The target is ribonuclease P protein component from Dermabacteraceae: MIVHLAVLSSPEVKRIQEEPRVGFVVSKKVGNSVVRSRTKRRLREIMRARLDSLPAYASVIVRTRAGINEIDHDTLVGEVDSALASALRKLERRTAKKEGAQG

The starting antibody Fv, numbered sequentially along each chain: VH: EVQLVQSGAEVKKPGESLKISCKGSGYTTTIGTDSWVRQMPGKGLEWMGFIELLLSVKNYAPSFQGQVTISADKSISTAYLQWSSLKASDTAMYYCARITLFPEYGLVQSWGQGTLVTVSS VL: DIQMTQSPSSLSASVGDRVTITCRASQSISYRLAWYQQKPGKAPKLLIYAASSLQSGVPSRFSGSGSGTDFTLTISSLQPEDFATYYCQQRRRYPYTFGQGTKVEIK

Backbone model:
């Protein structure tokens, strides 16, 4: 599972976006349309409970891996949280590197 | 263990400046949102505003806009609440609360112990 | 601003009672509601986030329900340690306003 995280700092986006936006990319490798819709619903419910953990004005794309439809809820939550934490750490490192380079 | 420790109680006179702090310990990340909450004696909770620690993005409740300054020093995991000129009506308990994601625990909100600010002439 | 109205403002109940506290938003907040418990002289404690998600370490007798404008905190079997004031907070739109509070007294 890969989480793509972007933070939009445009003044126009800041005025109209008051909460993070989340999108989902469920691969055809996960299954047929019924399986993919169920998977998207499971991920949506998990991400709704995670909105407060995202930076202000964040846009998030959750991309699935094969086999994600076969794991239980607690394991799926753990994978989502691990992927979110990884994306957030990447953002943290980029921000720290930029600040250190300017200093 | 994750903790938020606030600076100690303050006794001030009207017109004086004040800066109180909320320092995190046990945080492995600079990512989080720190909110400040006022509680006047015998009253309920009032959201004052927040700062997102990594990017320093802030928002104030309208009644506090221009009345206080929220800031942070993410290198020491610390958020601040500051007045340039205190009023007697600023007498209250002030809490900080921080939301952080942990991979193994999910969304975690921690609260500081509170800072009592007394402003009297 | 979104106004949050709690009811009742206070209540008295016996240990073992089912207690229900309601919170109404002046406009839809979807599921973006949190519930807090505050004991005298202590900082608030998060119980429920995202309307119905139980915070880690919170006893399962606490539950949250609702979406849109009408929300409920339920304590299925009131315990002596549940004597406190309870607040809802919406997190849909800035400012993230609190309800006025509900004081729960144990008989």
């Amino acid at each position: 599972m890969i989480v793509h995280l972007a933070v939009l700092s445009s003044p126009e986006v800041k005025r109209i976006q008051e909460e993070p936006r989340v999108g989902f990319v469920v691969s055809k490798k996960v299954g047929n349309s019924v399986v993919r819709s169920r998977t998207k619903r499971r991920l949506r419910e998990i991400m709704r409970a995670r909105l407060d953990s995202l930076p202000a004005y964040a846009s998030v794309i959750v991309r699935t891996r094969a086999g994600i439809n076969e794991i239980d809820h607690d394991t799926l939550v753990g994978e989502v949280d691990s992927a979110l934490a990884s994306a957030l750490r990447k953002l943290e490192r980029r921000t720290a590197k930029k600040e250190g380079a300017q200093g | 263990e994750v903790q938020l420790v606030q600076s100690g109680a303050e006794v001030k006179k009207p017109g004086e400046s004040l800066k109180i702090s909320c320092k995190g310990s046990g945080y492995t990340t600079t990512i989080g949102t720190d909110s400040w909450v006022r509680q006047m004696p015998g009253k309920g909770l009032e959201w004052m505003g927040f700062i997102e620690l990594l990017l320093s993005v802030k928002n104030y409740a309208p009644s506090f806009q221009g009345q206080v300054t929220i800031s942070a020093d993410k290198s020491i995991s610390t958020a601040y609440l500051q007045w340039s000129s205190l009023k007697a009506s600023d007498t209250a308990m002030y809490y900080c609360a921080r939301i952080t994601l942990f991979p193994e625990y999910g969304l975690v909100q921690s609260w500081g112990q509170g800072t009592l600010v007394t402003v009297s002439s | 601003d979104i106004q949050m109205t709690q009811s009742p403002s206070s209540l008295s109940a016996s240990v073992g009672d089912r207690v229900t506290i309601t919170c109404r938003a002046s406009q839809s907040i979807s599921y973006r509601l949190a519930w807090y418990q505050q004991k005298p002289g202590k900082a608030p404690k998060l119980l429920i986030y995202a309307a119905s998600s139980l915070q880690s370490g919170v006893p399962s007798r606490f539950s949250g329900s609702g979406s849109g404008t009408d929300f409920t905190l339920t304590i299925s079997s009131l315990q002596p340690e549940d004597f406190a004031t309870y607040y809802c907070q919406q997190r849909r739109r800035y400012p993230y306003t609190f309800g006025q509070g509900t004081k729960v007294e144990i008989k």

All structures and outcomes described here are computed, and none has been measured in an experiment.

Round 1 makes VH I99L+L107W in CDR-H3, where VH Ile99 rests against target Asp52 and VH Leu107 against target Ser53. The variant underperforms badly in silico. No reliable binding pose emerges, and the round cannot apportion the loss between the mutations.

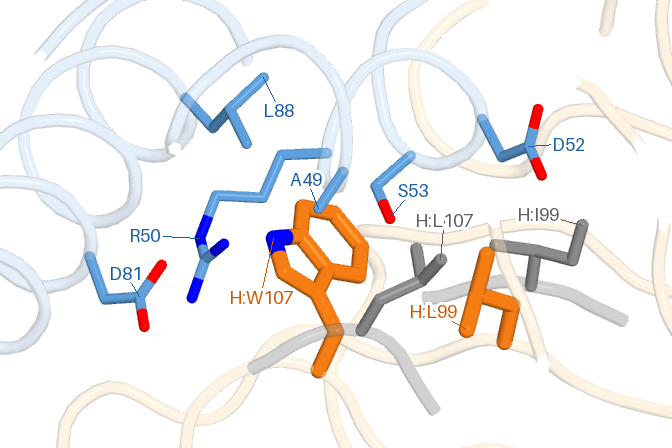
VH I99L+L107W near target Asp52 and Ser53, with old side chains gray, new ones orange and target residues blue. Each close-up shows one of several predicted models, with close polar atoms joined by dashes; some don't hold up in repeat predictions, and the text doesn't count them.

Round 2 tries VH P103V, replacing a CDR-H3 proline that contacts target Ala85. Predicted affinity is essentially unchanged, so the starting design remains the running best. Valine only grazes target Asp81, Ser82 and Ala85, suggesting that the proline ring is dispensable but that valine adds little.

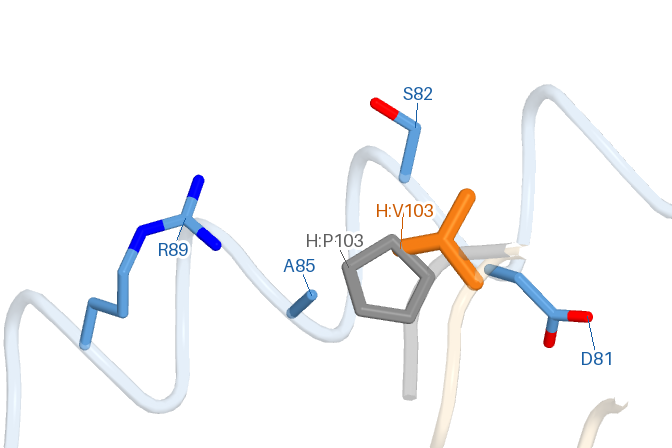
VH P103V beside target Asp81, Ser82 and Ala85.

Round 3 pairs VH L55F+VL R91M. VH Leu55, in CDR-H2, touches target Val7, while VL Arg91, in CDR-L3, lies against target Asp52 and forms a salt bridge with it. Predicted affinity is far lower, and the complex cannot be placed with confidence. Losing the charge pair is a plausible cause, though the bulkier phenylalanine could contribute.

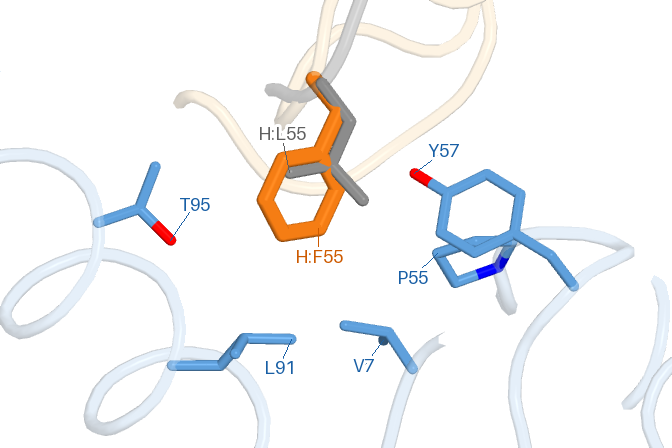
VH L55F near target Val7, Tyr57 and Leu91.

Round 4 tests VH I99L alone, at the isoleucine next to target Asp52. It underperforms by a wide margin in silico, again without a dependable pose. This mutation is therefore enough to account for round 1. Since leucine and isoleucine are isomers, the position probably depends on shape, perhaps on the branch close to isoleucine's backbone.

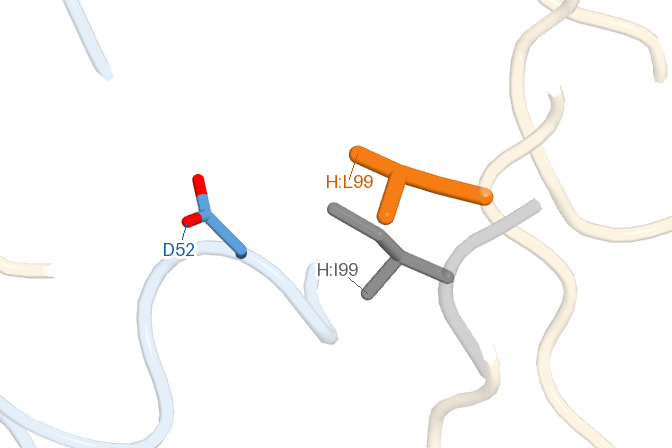
VH I99L beside target Asp52.

Round 5 combines VL Y31W+R91N, changing the CDR-L1 tyrosine that leans on target Arg48 and the arginine paired with target Asp52. Predicted affinity drops steeply. The modelled pose is too uncertain to show contacts, and either mutation could be responsible.

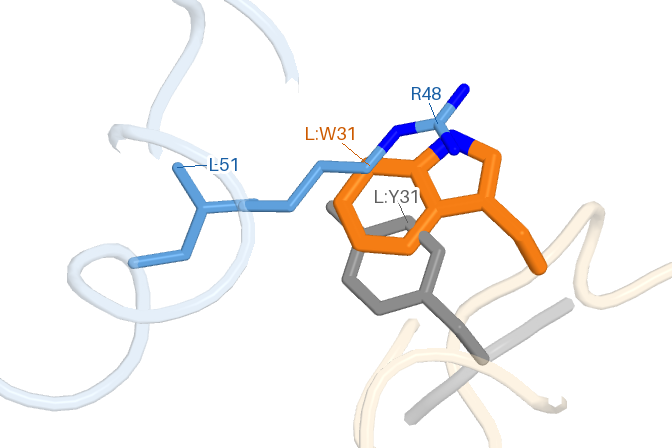
VL Y31W near target Arg48 and Leu51.

Round 6 isolates VL R91N, at the same partner of target Asp52. Here too, predicted affinity is much lower and no trustworthy pose appears. Asparagine is polar but short and neutral, so it likely cannot replace arginine's reach and charge.

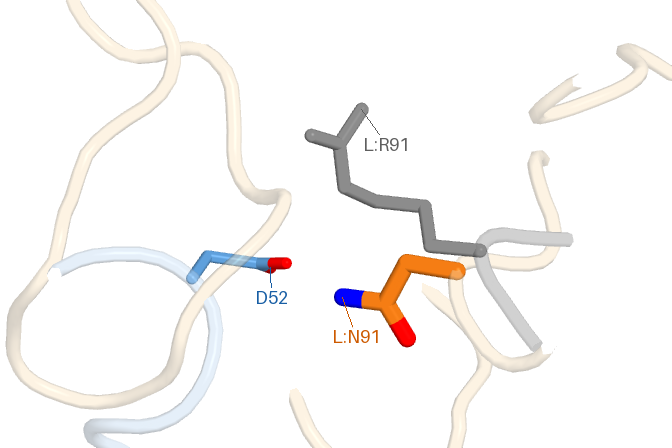
VL R91N laid onto the running best's pose, with target Asp52.

Round 7, VL R91G, removes the side chain facing target Asp52 altogether. The design underperforms severely in silico and finds no settled pose. Glycine cannot crowd its neighbors, so the likelier problem is the missing arginine interaction, possibly compounded by a looser loop.

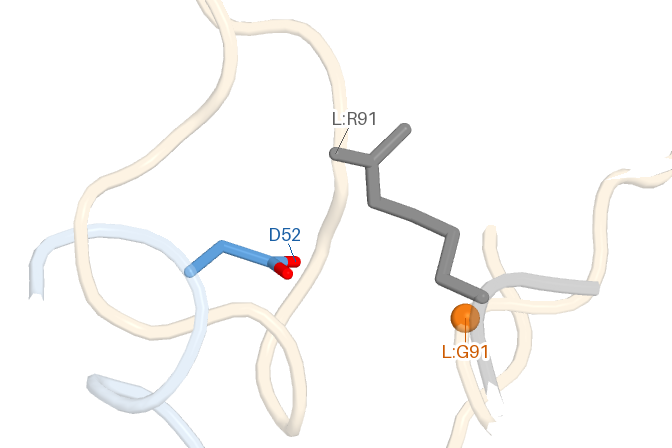
VL R91G superimposed on the running best's pose, with target Asp52.

Round 8 introduces VH L107Y+VL Y31W, at residues touching target Ser53 and Arg48, respectively. The variant performs about as well as the running best in silico and is not kept. VL Trp31 retains target Arg48 and reaches Leu51, while VH Tyr107 merely brushes target Ala49, Asp52 and Ser53. Both sites appear to accept larger rings without profiting from them.

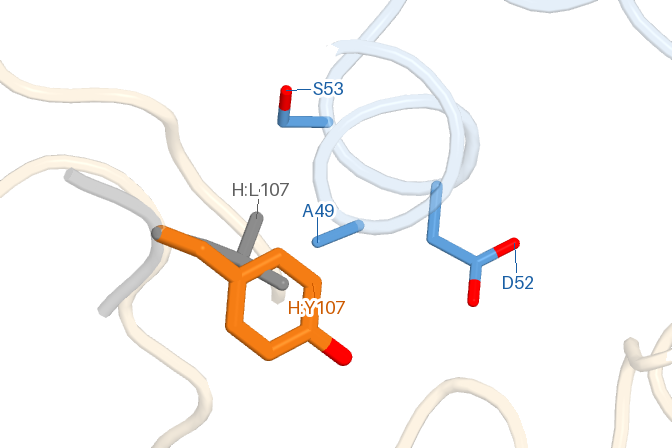
VH L107Y near target Ala49, Asp52 and Ser53.

Round 9 makes VL R32L. This CDR-L1 arginine forms salt bridges with target Glu19 and Asp52 and contacts target Leu51. Predicted affinity is lower. Leucine gives up those partners for target Arg48, and VH Leu101 picks up target Ala85. A nonpolar side chain probably suits this acidic patch poorly.

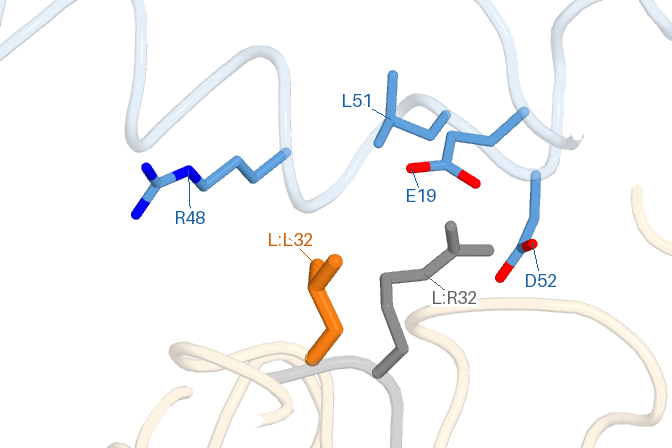
VL R32L among target Glu19, Arg48, Leu51 and Asp52.

Round 10 brings in VH T33K, at a CDR-H1 threonine with no consistent target contact. It outperforms the running best in silico and takes its place. The lysine only skims target Leu54 and Ala56, while VH Ile31 gains contact with target Pro55. These light contacts do not fully explain the gain, though a long, positive side chain may suit the surface near target Asp52.

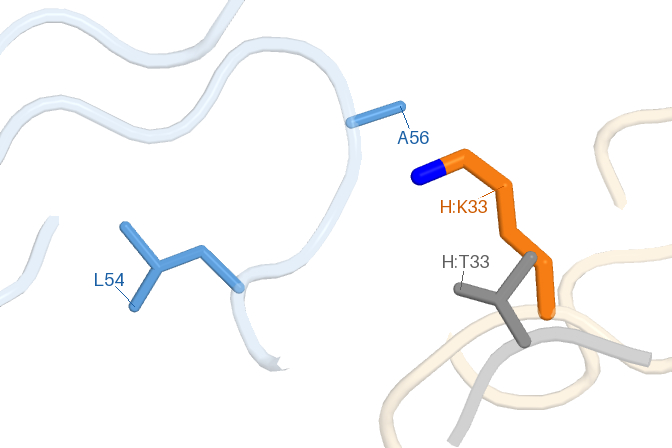
VH T33K near target Leu54 and Ala56.

Round 11 applies VH L55Y+L101F. VH Leu55 touches target Val7, and VH Leu101, in CDR-H3, sits against target Ser53, Leu84 and Leu88. Predicted affinity is higher, and both mutations carry forward. VH Phe101 keeps the leucine's contacts and adds target Asp81 and Ala85, while VH Tyr55 extends to target Leu91. Elsewhere, VL Arg93 meets target Glu18 and VH Leu54 loses target Glu92. Fuller coverage of the target's helix is a likely reason, but neither ring can be credited alone.

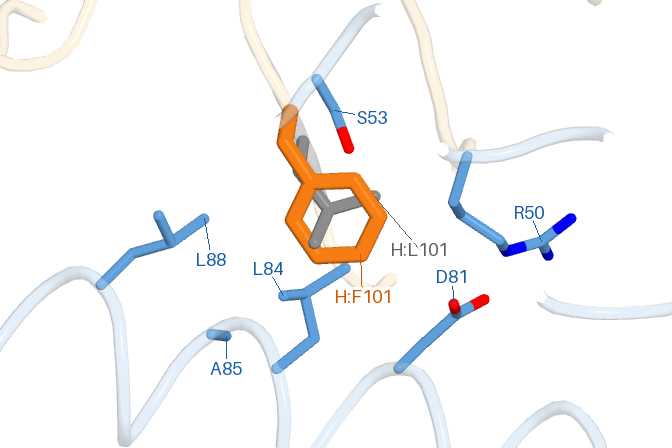
VH L101F with target Ser53, Asp81, Leu84, Ala85 and Leu88.

Round 12 tries VH L107Q, at a leucine that now rests on target Asp52. Predicted affinity holds level, and the leucine stays. Glutamine lies against target Asp52 and Ser53 and hydrogen-bonds to their backbone and to the serine side chain. These bonds may only repay the cost of taking polar groups out of water.

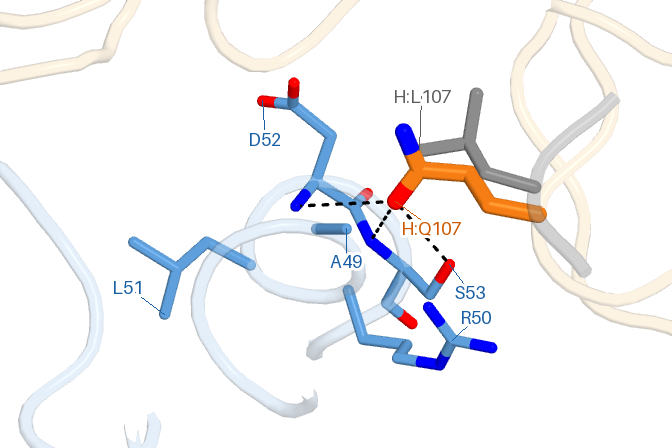
VH L107Q beside target Asp52 and Ser53.

Round 13 joins VH F50L+VL R91Y. VH Phe50, in CDR-H2, contacts target Ala56, and VL Arg91 holds its salt bridge to target Asp52. In silico, the pair underperforms heavily. VH Leu50 has no lasting contact, and VL Tyr91 touches the aspartate without balancing its charge. Neighbors shift too, with VH Phe101 trading target Ser53 for Arg50. The result fits the earlier losses at VL Arg91, although the VH mutation may add to it.

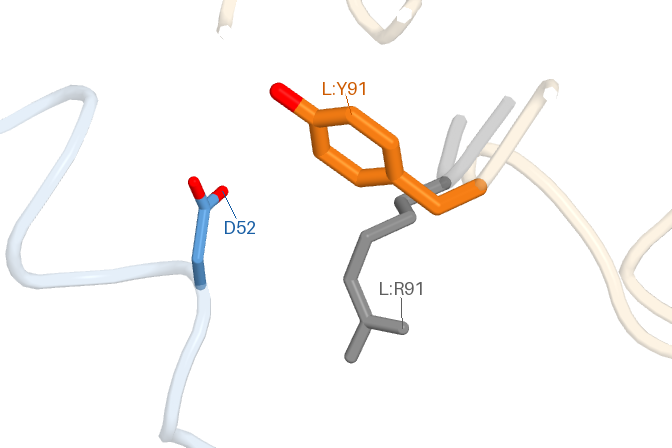
VL R91Y beside target Asp52.

Round 14 tests VH V57K+VL R32Q. The CDR-H2 valine touches target Ala56 and Tyr57, and the arginine bridges target Glu19 and Asp52. Predicted affinity is about the same, so neither is adopted. VL Gln32 keeps target Leu51 but lacks the salt bridges. VH Lys57 contacts target Pro11 and Tyr57, and VH Tyr55 moves from target Val7 to Ser9 and Ser10. Polar glutamine may be tolerated where leucine is not, or the VH changes may offset a loss.

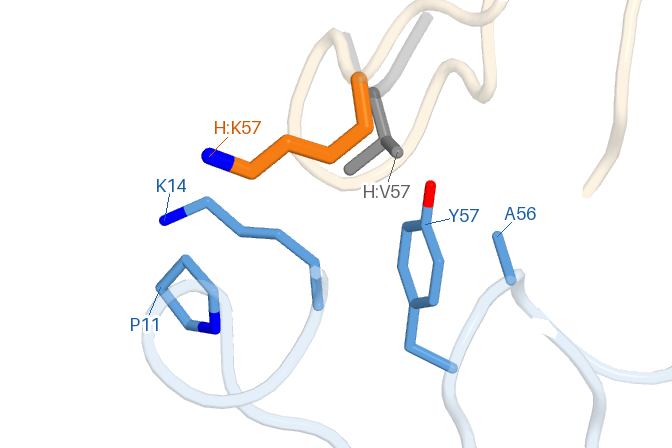
VH V57K near target Pro11, Ala56 and Tyr57.

Round 15 makes VH Y55L+E104S, restoring leucine where tyrosine touches target Val7 and Leu91, and replacing a CDR-H3 glutamate that has no stable contact. The variant outperforms in silico and becomes the running best. VH Leu55 keeps target Val7, and VH Ser104 makes a backbone hydrogen bond to target Asp81. VH Leu54 regains target Glu92, while VH Glu52 and Pro103 lose target Pro55 and Ala85, respectively. Removing a negative charge near the aspartate plausibly helps, though the mutations are not tested separately.

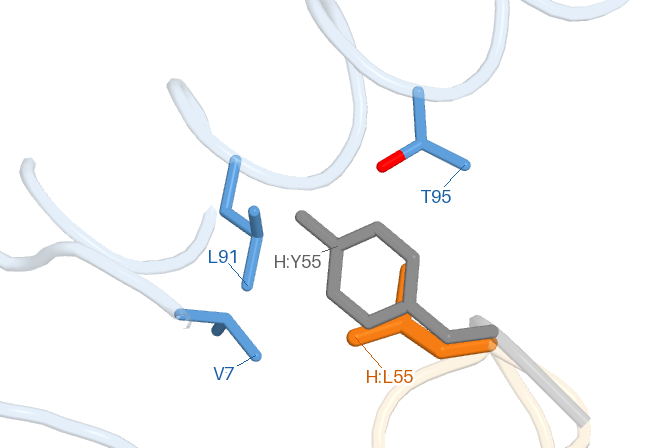
VH Y55L near target Val7, Leu91 and Thr95.

Round 16 introduces VL R32F+Y49F, changing the arginine that pairs with target Glu19 and Asp52 and a framework tyrosine against target Ala49. Predicted affinity falls. VL Phe49 preserves its contact, but VL Phe32 only rests on target Glu19, and a new salt bridge from VH Lys33 to target Asp52 does not make up the difference. As in round 9, a nonpolar residue at the acidic patch is the likelier cause.

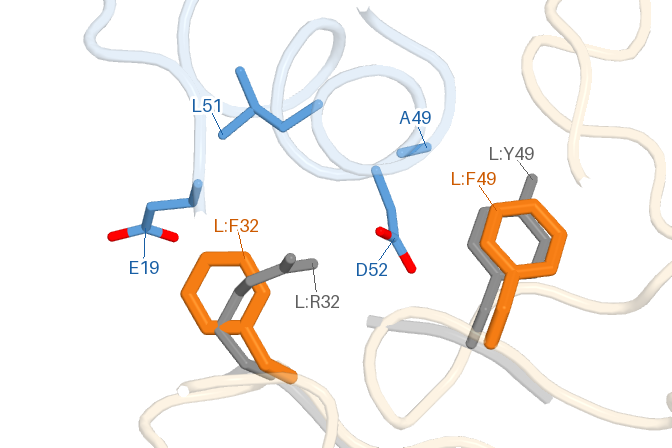
VL R32F+Y49F with target Glu19, Ala49, Leu51 and Asp52.

Round 17 makes VH F101W, enlarging the ring set against target Ser53, Asp81, Leu84, Ala85 and Leu88. The mutant underperforms in silico. Tryptophan touches the same residues, and contacts appear elsewhere, including a hydrogen bond from VH Asn59 to target Tyr57. The contacts do not explain the loss, though the larger ring may fit less comfortably.

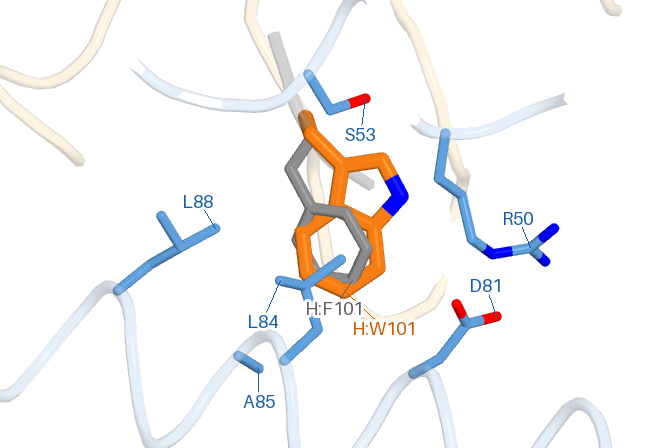
VH F101W with target Ser53, Asp81, Leu84, Ala85 and Leu88.

The overall best is the round 15 design, which carries VH T33K+L101F+E104S and has a confidently modelled interface and far higher predicted affinity than the start: VH: EVQLVQSGAEVKKPGESLKISCKGSGYTTTIGKDSWVRQMPGKGLEWMGFIELLLSVKNYAPSFQGQVTISADKSISTAYLQWSSLKASDTAMYYCARITFFPSYGLVQSWGQGTLVTVSS VL: DIQMTQSPSSLSASVGDRVTITCRASQSISYRLAWYQQKPGKAPKLLIYAASSLQSGVPSRFSGSGSGTDFTLTISSLQPEDFATYYCQQRRRYPYTFGQGTKVEIK

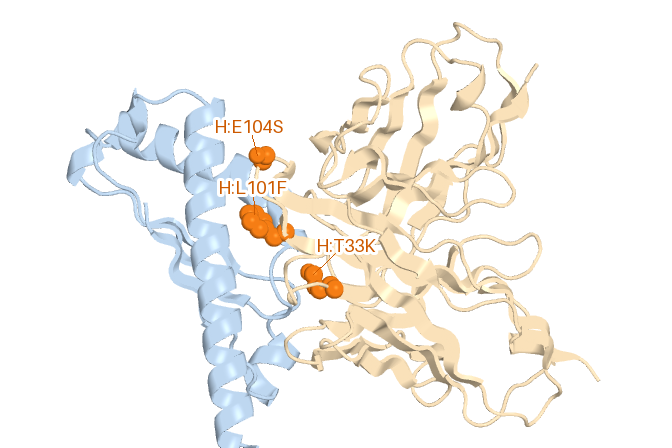
The final complex, with the target pale blue, the binder pale orange and side chains that differ from the start as orange spheres.

The predictions favor a binder organized around target Asp52, with VL Arg91 supplying a salt bridge and VH Ile99 fitting alongside. Positive side chains suit the surroundings: VL Arg32 pairs with target Glu19 and Asp52, VL Arg93 with target Glu18, and VH Lys33, in the final model, hydrogen-bonds to the backbone of target Asp52 and Leu54.

On the helix bearing target Leu84, Ala85 and Leu88, the favored design has phenylalanine at VH 101, with small, neutral VH Ser104 beside target Asp81. VH Thr29 and Thr30 hydrogen-bond to target Glu92, VH Leu54 covers target Leu91, and VH Lys74 pairs with target Glu99, though none of these is varied.

The predictions argue against replacing VL Arg91, putting leucine at VH 99, placing nonpolar residues at VL 32, or enlarging VH 101 to tryptophan. VH 103, VH 107 and VL 31 appear more permissive, but the extra bulk or hydrogen bonds tried there bring no computed gain.